Q: What are the two sequences?

A: The target, small ribosomal subunit protein bS6: MNKYELAVVISGKLEEDDKNAVLGKVKDLVERFDGKITSVDEQGKKRFAYEVAKMKEGYYNFIHFEAEANVPAEIESRIRIMDNVVRYLIVVDDVEAPAPKAEKPAENAETEAAE

The starting nanobody, numbered sequentially: QVQLVESGGGLVQPGGSLRLSCAASGIDFGGSYMGWYRQAPGKQRELVARSPSGNPNNYADSVKGRFTISRDNDKSTVYLQMNSLKPEDTAVYYCNILSPNMPRFGREPSWGQGTQVTVSS

Co-folded model of the target and the binder:
């Protein structure tokens, strides 16, 4: 099992409910290939404007998941044709934790020790 | 056409420092999520650091406290300051962009040639 991050940008033209449906499809896709989602960081709608009045928006989502090394390719082949996904990127998100992968970290203890 | 040009790599002793630069052309830099990634031989490409516009930076645990990402939107350039370098940091370093303004054909990520960083005693 490897740790991955799927960054997905969903069309900013969608209303919140429709965006949530697309995000749901992306999450289901990850789980369909036995990816275990560990967190989803929704950064919300980001708006972009510059001097030629070009306005592009997107919902930025970072899905952290654990899966076998072949799973990113399976996700990529499906997500690249998914409606309303305008950008995606899967990379290794290698968090070197002191605990085994099967254990849940004690978040409060780790936070207090980070000082 | 989007072009990303990485530079600033080199050979350095453990404990040394390097500053990488990534010049982006063909894309508007504002609002973009810029990031540094690295790939060592026989490994998959991994996240090193990300600079979201308007949000706090993200760092891989293995580089926290040693590496600093920064950006200069006027120059369309992102930087990676690497301090306290270790042999484990040896890799080809790449920058990349998550932007809704990328060309349509560029749903899939596009990578430059990267810049080699070698840390050896």
């Amino acid at each position: 099992m490897n740790k991955y991050e799927l960054a997905v940008v969903i069309s900013g033209k969608l209303e919140e409910d429709d965006k949530n449906a697309v995000l749901g499809k992306v999450k289901d896709l990850v789980e369909r290939f036995d990816g275990k989602i560990t967190s989803v960081d929704e950064q919300g709608k980001k708006r972009f404007a510059y001097e030629v009045a070009k306005m592009k928006e997107g919902y930025y989502n970072f899905i952290h998941f654990e899966a076998e090394a072949n799973v990113p390719a399976e996700i990529e082949s499906r997500i690249r044709i998914m409606d309303n996904v305008v950008r995606y990127l899967i990379v290794v998100d290698d968090v070197e934790a002191p605990a085994p992968k099967a254990e849940k970290p004690a978040e409060n203890a780790e936070t207090e020790a980070a000082e | 056409q989007v072009q990303l040009v990485e530079s600033g790599g080199g050979l350095v002793q453990p404990g040394g420092s390097l500053r990488l630069s990534c010049a982006a052309s063909g894309i508007d830099f504002g609002g973009s999520y810029m990031g540094w990634y690295r790939q060592a031989p026989g490994k998959q490409r991994e996240l090193v650091a990300r600079s979201p516009s308007g949000n706090p930076n993200n760092y891989a645990d293995s580089v926290k406290g040693r590496f600093t990402i920064s950006r200069d939107n006027d120059k369309s350039t992102v930087y990676l300051q690497m301090n306290s370098l270790k042999p484990e940091d040896t890799a080809v370093y790449y920058c990349n962009i998550l932007s809704p303004n990328m060309p349509r054909f560029g749903r899939e990520p596009s990578w430059g040639q990267g810049t080699q960083v070698t840390v050896s005693s």

Nothing here is measured: structures and outcomes alike come from a prediction model.

Q: Where is the site?

A: Mainly on the target's strands, where hydrophobic Phe62 and Leu89 lie among charged residues such as Glu5 and Arg87. The binder approaches with both its CDR loops and its framework.

Q: What does G31I/N55Y/L98Y do?

A: It scores far below the start. Binder Gly31 grazed target Phe48, Asn55 hydrogen-bonded to target Gln43 and Lys46, and CDR3's Leu98 nestled against target Ala7, Phe62 and Leu89. The variant cannot be placed reliably, so crowding is only a guess.

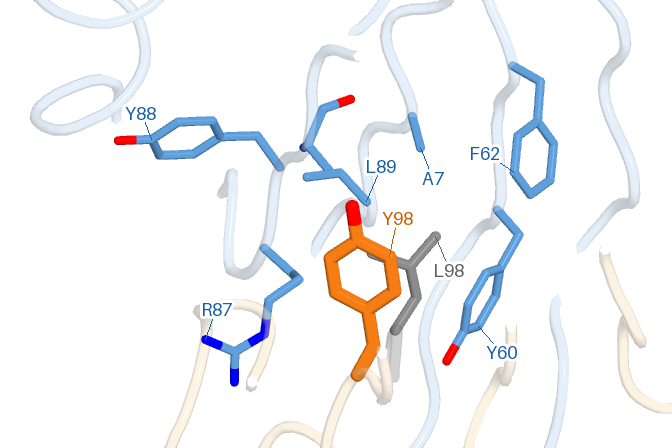
L98Y (old side chain gray, new orange) on the earlier pose, near target Ala7, Phe62 and Leu89 (blue). The close-ups each come from a single predicted structure, whose polar contacts are dashed; a bond that most other predictions lack is treated as absent in the text.

Q: And R50Y/P103G?

A: Computed binding drops sharply, leaving no trustworthy pose. Tyrosine cannot reproduce the salt bridge from CDR2's Arg50 to target Glu5. Binder Pro103 had no stable contact, though glycine might loosen CDR3.

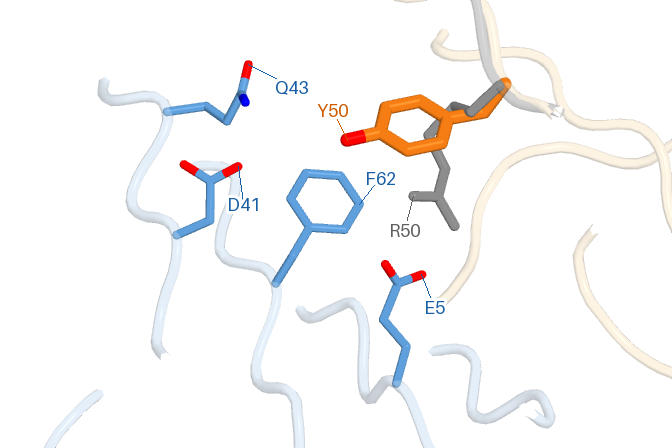
R50Y on the earlier pose, near target Glu5 and Phe62.

Q: How about N55Y/M102D?

A: It scores level with the start, which remains the running best. Binder Tyr55 gives up the hydrogen bond to target Gln43 but keeps the one to Lys46 and leans against that lysine. Binder residue 102 merely trades a glancing contact with target Arg87 for one with Tyr50.

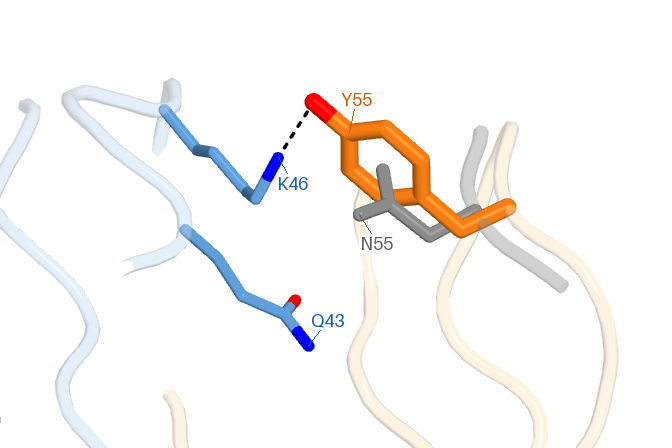
N55Y beside target Gln43 and Lys46.

Q: What follows from G30I/G31M/S99W?

A: This is expected to be a much weaker binder, and its placement is uncertain. Both CDR1 glycines skimmed target Phe48, while binder Ser99 made a backbone-mediated hydrogen bond with target Arg87. The added bulk may not fit.

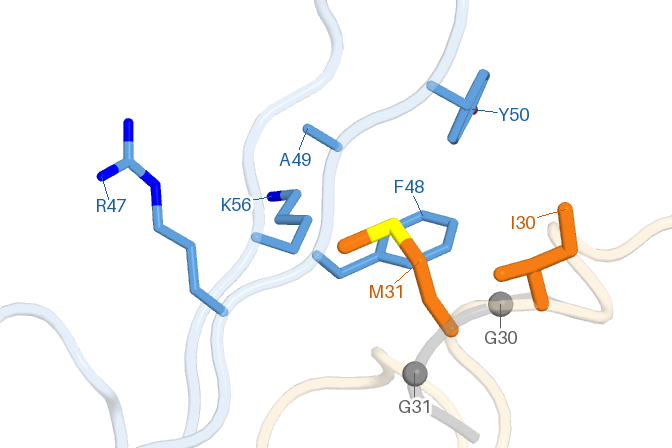
G31M and G30I on the earlier pose, near target Phe48 and Tyr50.

Q: And R50P/R107M?

A: It scores far below the start, without a dependable pose. The bridge to target Glu5 is removed, and methionine cannot replace the hydrogen bonds that CDR3's Arg107 donated to the backbone of target Arg80, Met82 and Val85.

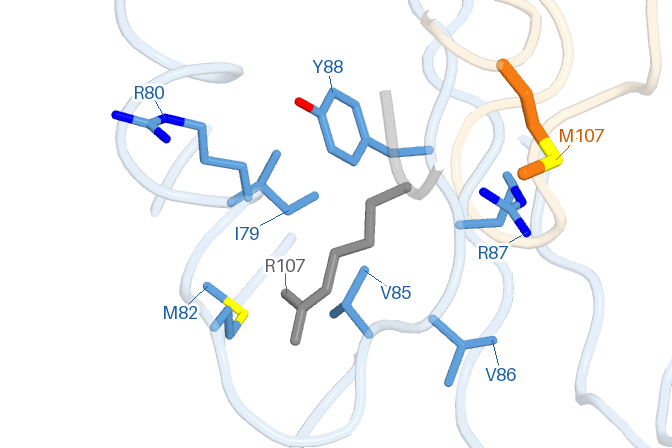
R107M on the earlier pose, near target Arg80, Met82 and Val85.

Q: What about G31S/R50Y/L98K?

A: Computed binding falls steeply, and the model finds no convincing arrangement. Besides changing Gly31 and losing Arg50, the binder would bring a charge to the greasy patch around target Phe62 and Leu89, which is probably costly.

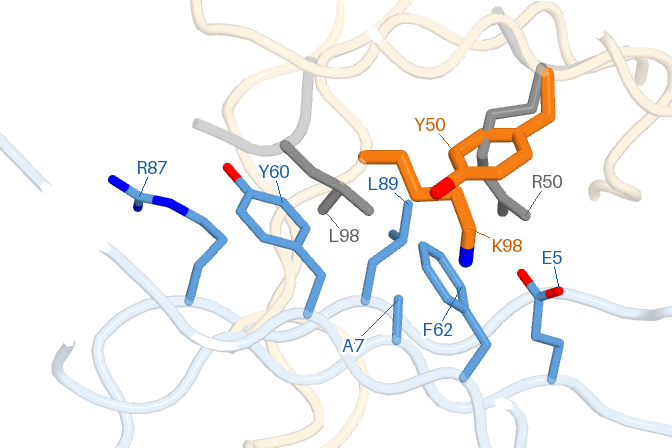
L98K and R50Y on the earlier pose, near target Glu5, Phe62 and Leu89.

Q: How does I27V/D28T/N101D fare?

A: It scores above the start and becomes the running best. In CDR3, Asp101 rests against target Lys56, which asparagine only brushed; opposite charges may help. Binder residue 27 still makes no lasting contact, and 28 only light ones. Binder Gly30 gains a backbone hydrogen bond with target Ala49, and binder Ser32 and Ser99 settle against target Phe48. No single mutation can take the credit.

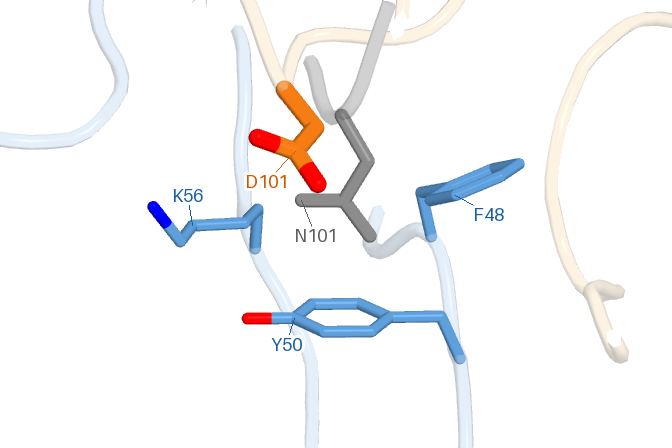
N101D near target Phe48, Tyr50 and Lys56.

Q: What does T28D/Y59R do on top of that?

A: Computed binding goes up, making this the running best. The restored binder Asp28 lies against target Tyr50 and hydrogen-bonds to the backbone of Glu51, where threonine made only faint contact. CDR2's Arg59, like the tyrosine, just grazes target Val95. The binder repositions, and Tyr33 and Asn55 lose contacts with target Lys46. Asp28 looks helpful, but its effect is not isolated.

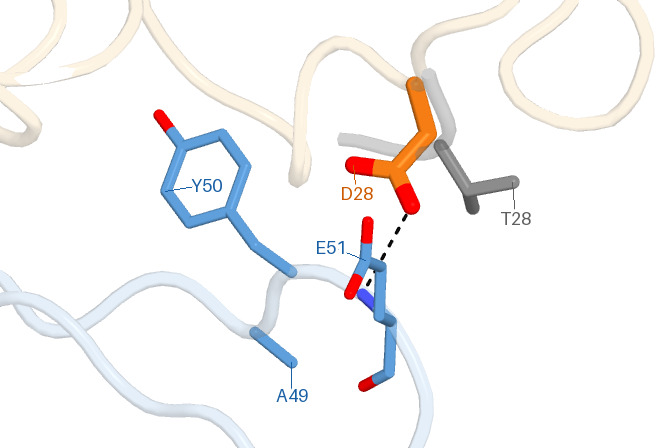
T28D near target Ala49, Tyr50 and Glu51.

Q: And R50K/S99Y/E108Y?

A: The variant scores far below the running best, with no reliable placement. Lysine keeps the charge but may not match arginine's reach to target Glu5. The tyrosines displace binder Ser99, now hydrogen-bonded to target Tyr50, and binder Glu108, salt-bridged to target Arg80.

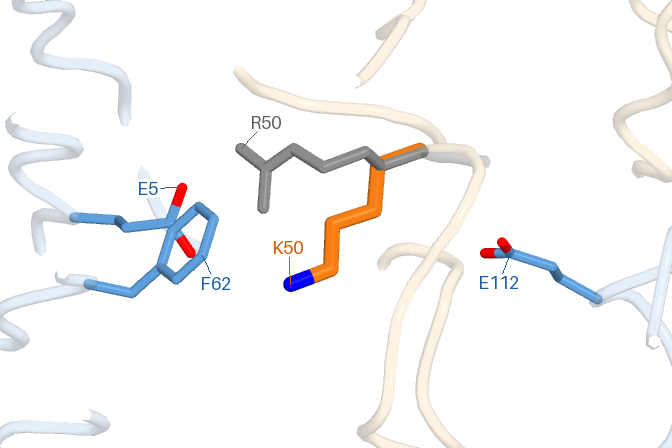
R50K on the earlier pose, near target Glu5 and Phe62.

Q: What comes of G30F/S53Y?

A: A much weaker binder is expected, and its pose is unresolved. Binder Gly30 lightly touched target Phe48, Ala49 and Tyr50, and CDR2's Ser53 had no steady partner. Those contacts explain little, though a ring could distort CDR1.

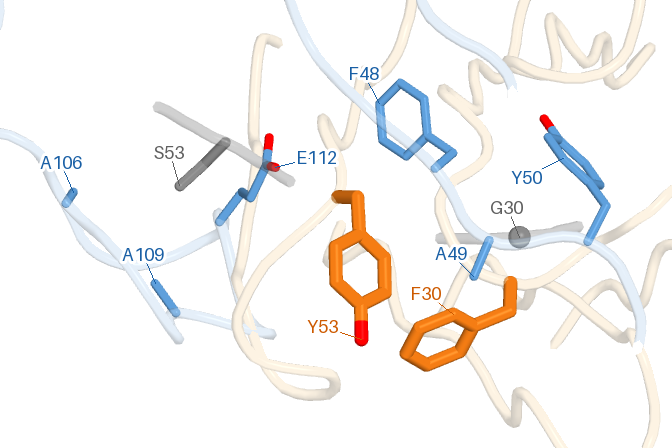
S53Y and G30F on the earlier pose, with target Phe48, Ala49 and Tyr50.

Q: How about G31P/N96M/R104S?

A: Computed binding goes down a long way. In CDR3, Met96 exchanges a hydrogen bond to target Arg87 for contact with Leu89, and Ser104 forfeits the salt bridge to target Glu51. Binder Pro31 skims target Arg47 instead of Phe48. As the complex readjusts, binder Ile97 also loses its bond to Arg87, so lost polar pairings may be responsible.

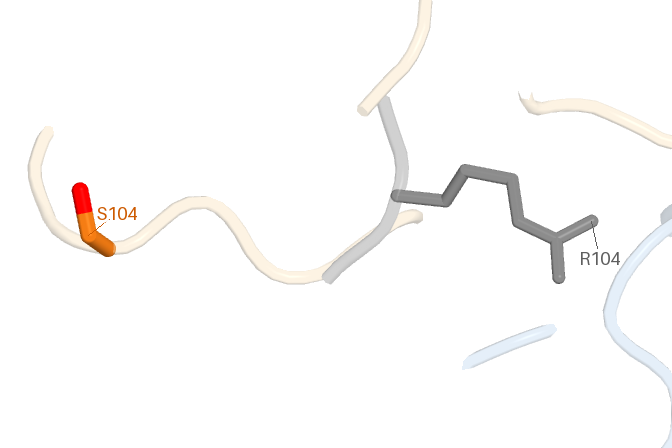
R104S, with the old binder laid onto the new pose and no target residue near enough to draw.

Q: And R104W/G106P?

A: This scores below the running best. Binder Trp104 leans on target Tyr50, escaping the like charge of target Lys54 but sacrificing the bridge to Glu51. Binder Pro106 preserves the backbone bond to target Arg87, yet that arginine swaps binder Asn96 and Ile97 for Ser99 and Pro100, and binder Asp101 leaves target Lys56. The new contacts apparently do not compensate.

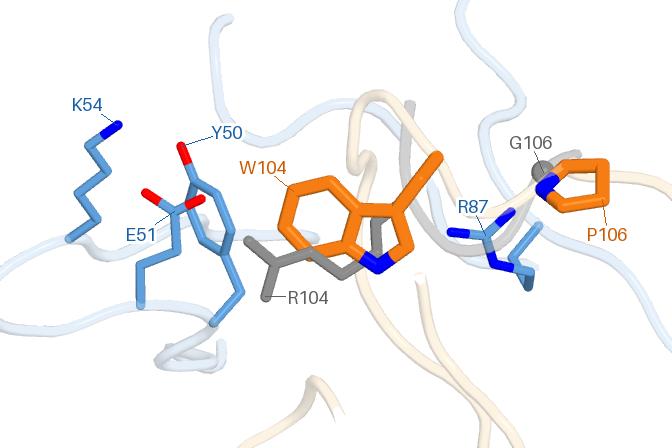
R104W and G106P near target Tyr50, Glu51 and Arg87.

Q: What does G31L/F105L give?

A: Computed binding declines steeply, and no credible pose emerges. CDR3 loses the Phe105 ring that lay against target Tyr50, while leucine replaces binder Gly31 beside target Phe48. Either could matter.

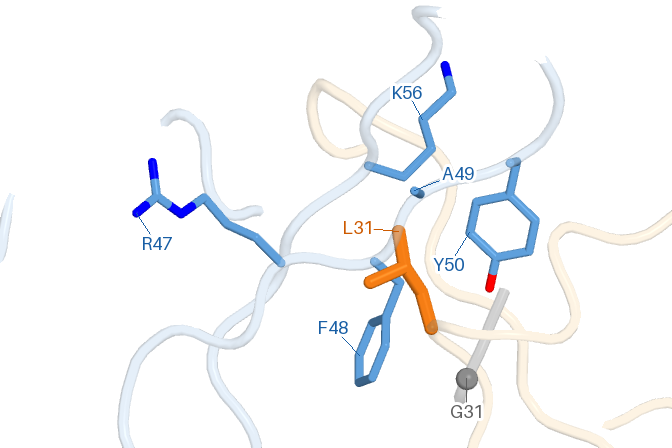
G31L on the earlier pose, near target Phe48 and Tyr50.

Q: And S53N/L98I/D101P?

A: It is expected to bind far more weakly. Binder Ile98 still meets target Ala7 and Phe62, but touches Tyr60 in place of Leu89. Binder Pro101 abandons target Lys56, and Asn53 merely brushes target Lys46. The binder also moves, parting its Asp28 from target Tyr50 and its Asn96 from target Arg87, so the cost may be spread out.

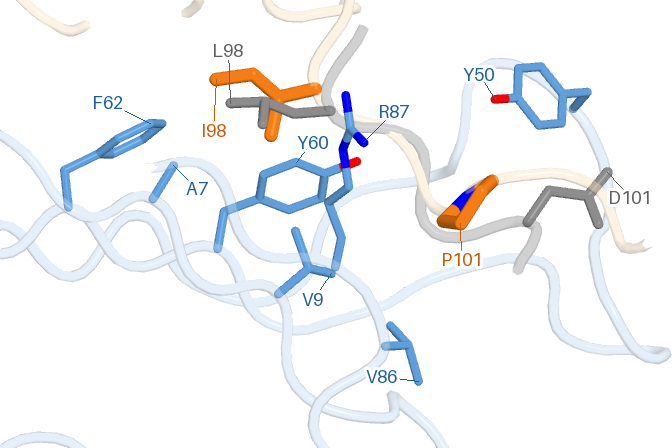
L98I and D101P near target Tyr50, Tyr60 and Phe62.

Q: What happens with G30W/S53L?

A: It scores well below the running best, by a large margin. The binder docks differently: Trp30 leaves the target's Phe48 region for Gln43, Lys46 and Tyr60, while the formerly idle position 53 occupies the patch around target Phe62 and Leu89. These contacts seem a poor substitute for the earlier arrangement.

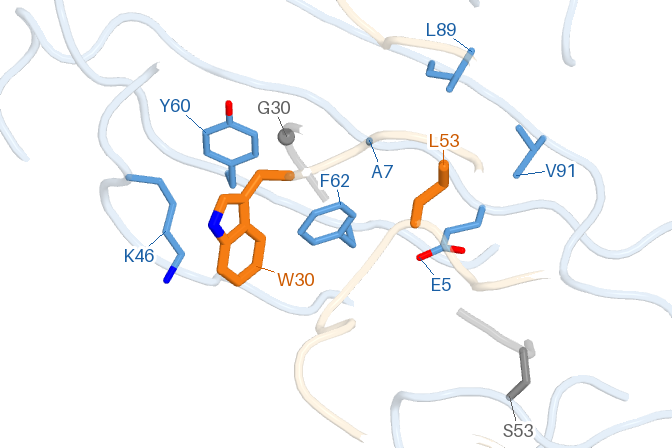
S53L and G30W, with the old binder laid onto the new pose, near target Lys46, Phe62 and Leu89.

Q: And N58R/L98Y?

A: Computed binding goes down sharply. CDR2's Arg58 forms salt bridges with target Glu5 and Asp93, where asparagine had no stable contact, and binder Tyr98 retains leucine's partners. The pose moves somewhat, but the contacts do not explain the loss.

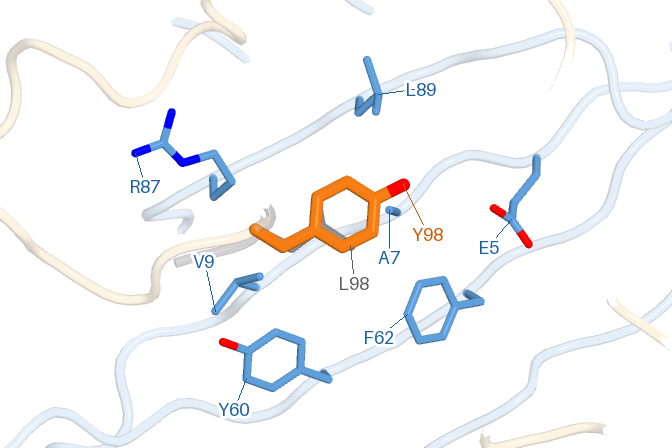
L98Y near target Ala7, Phe62 and Leu89.

Q: Which design comes out best?

A: The one from the T28D/Y59R step. It carries I27V/Y59R/N101D, scores far above the start, and has a confidently predicted interface: QVQLVESGGGLVQPGGSLRLSCAASGVDFGGSYMGWYRQAPGKQRELVARSPSGNPNNRADSVKGRFTISRDNDKSTVYLQMNSLKPEDTAVYYCNILSPDMPRFGREPSWGQGTQVTVSS

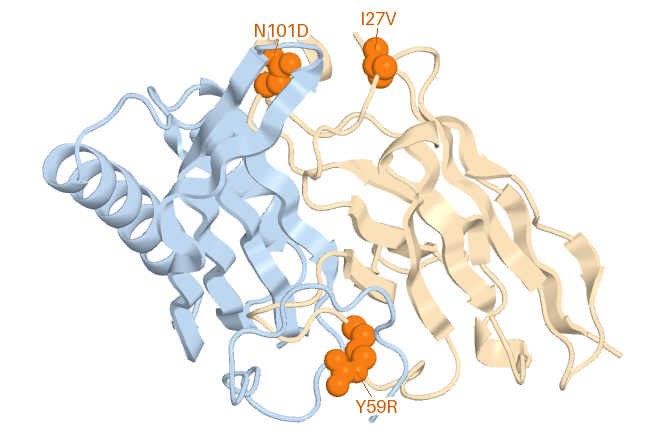
The final complex, target pale blue and binder pale orange, with changed side chains as orange spheres.

Q: What does this target want from a binder?

A: The predictions favor hydrophobic contact ringed by polar pairings. Binder Leu98, Tyr37, Pro109 and Trp111 cover the area around target Leu89, while the backbone of binder Arg45 and Leu47 pairs with target Val92. Binder Arg50 and Arg104 supply positive charge for target Glu5 and Glu51, and acidic Glu108 and Asp101 face target Arg80 and Lys56. Binder Asn96 hydrogen-bonds to target Arg87, Arg107 to the target's backbone, and Asp28, Ser99 and Phe105 gather around target Tyr50.

The predictions disfavor replacing binder Gly30, Gly31, Arg50 or Leu98, or trading the salt bridges for uncharged side chains. Because every step combines mutations, these are patterns rather than proof about any one position.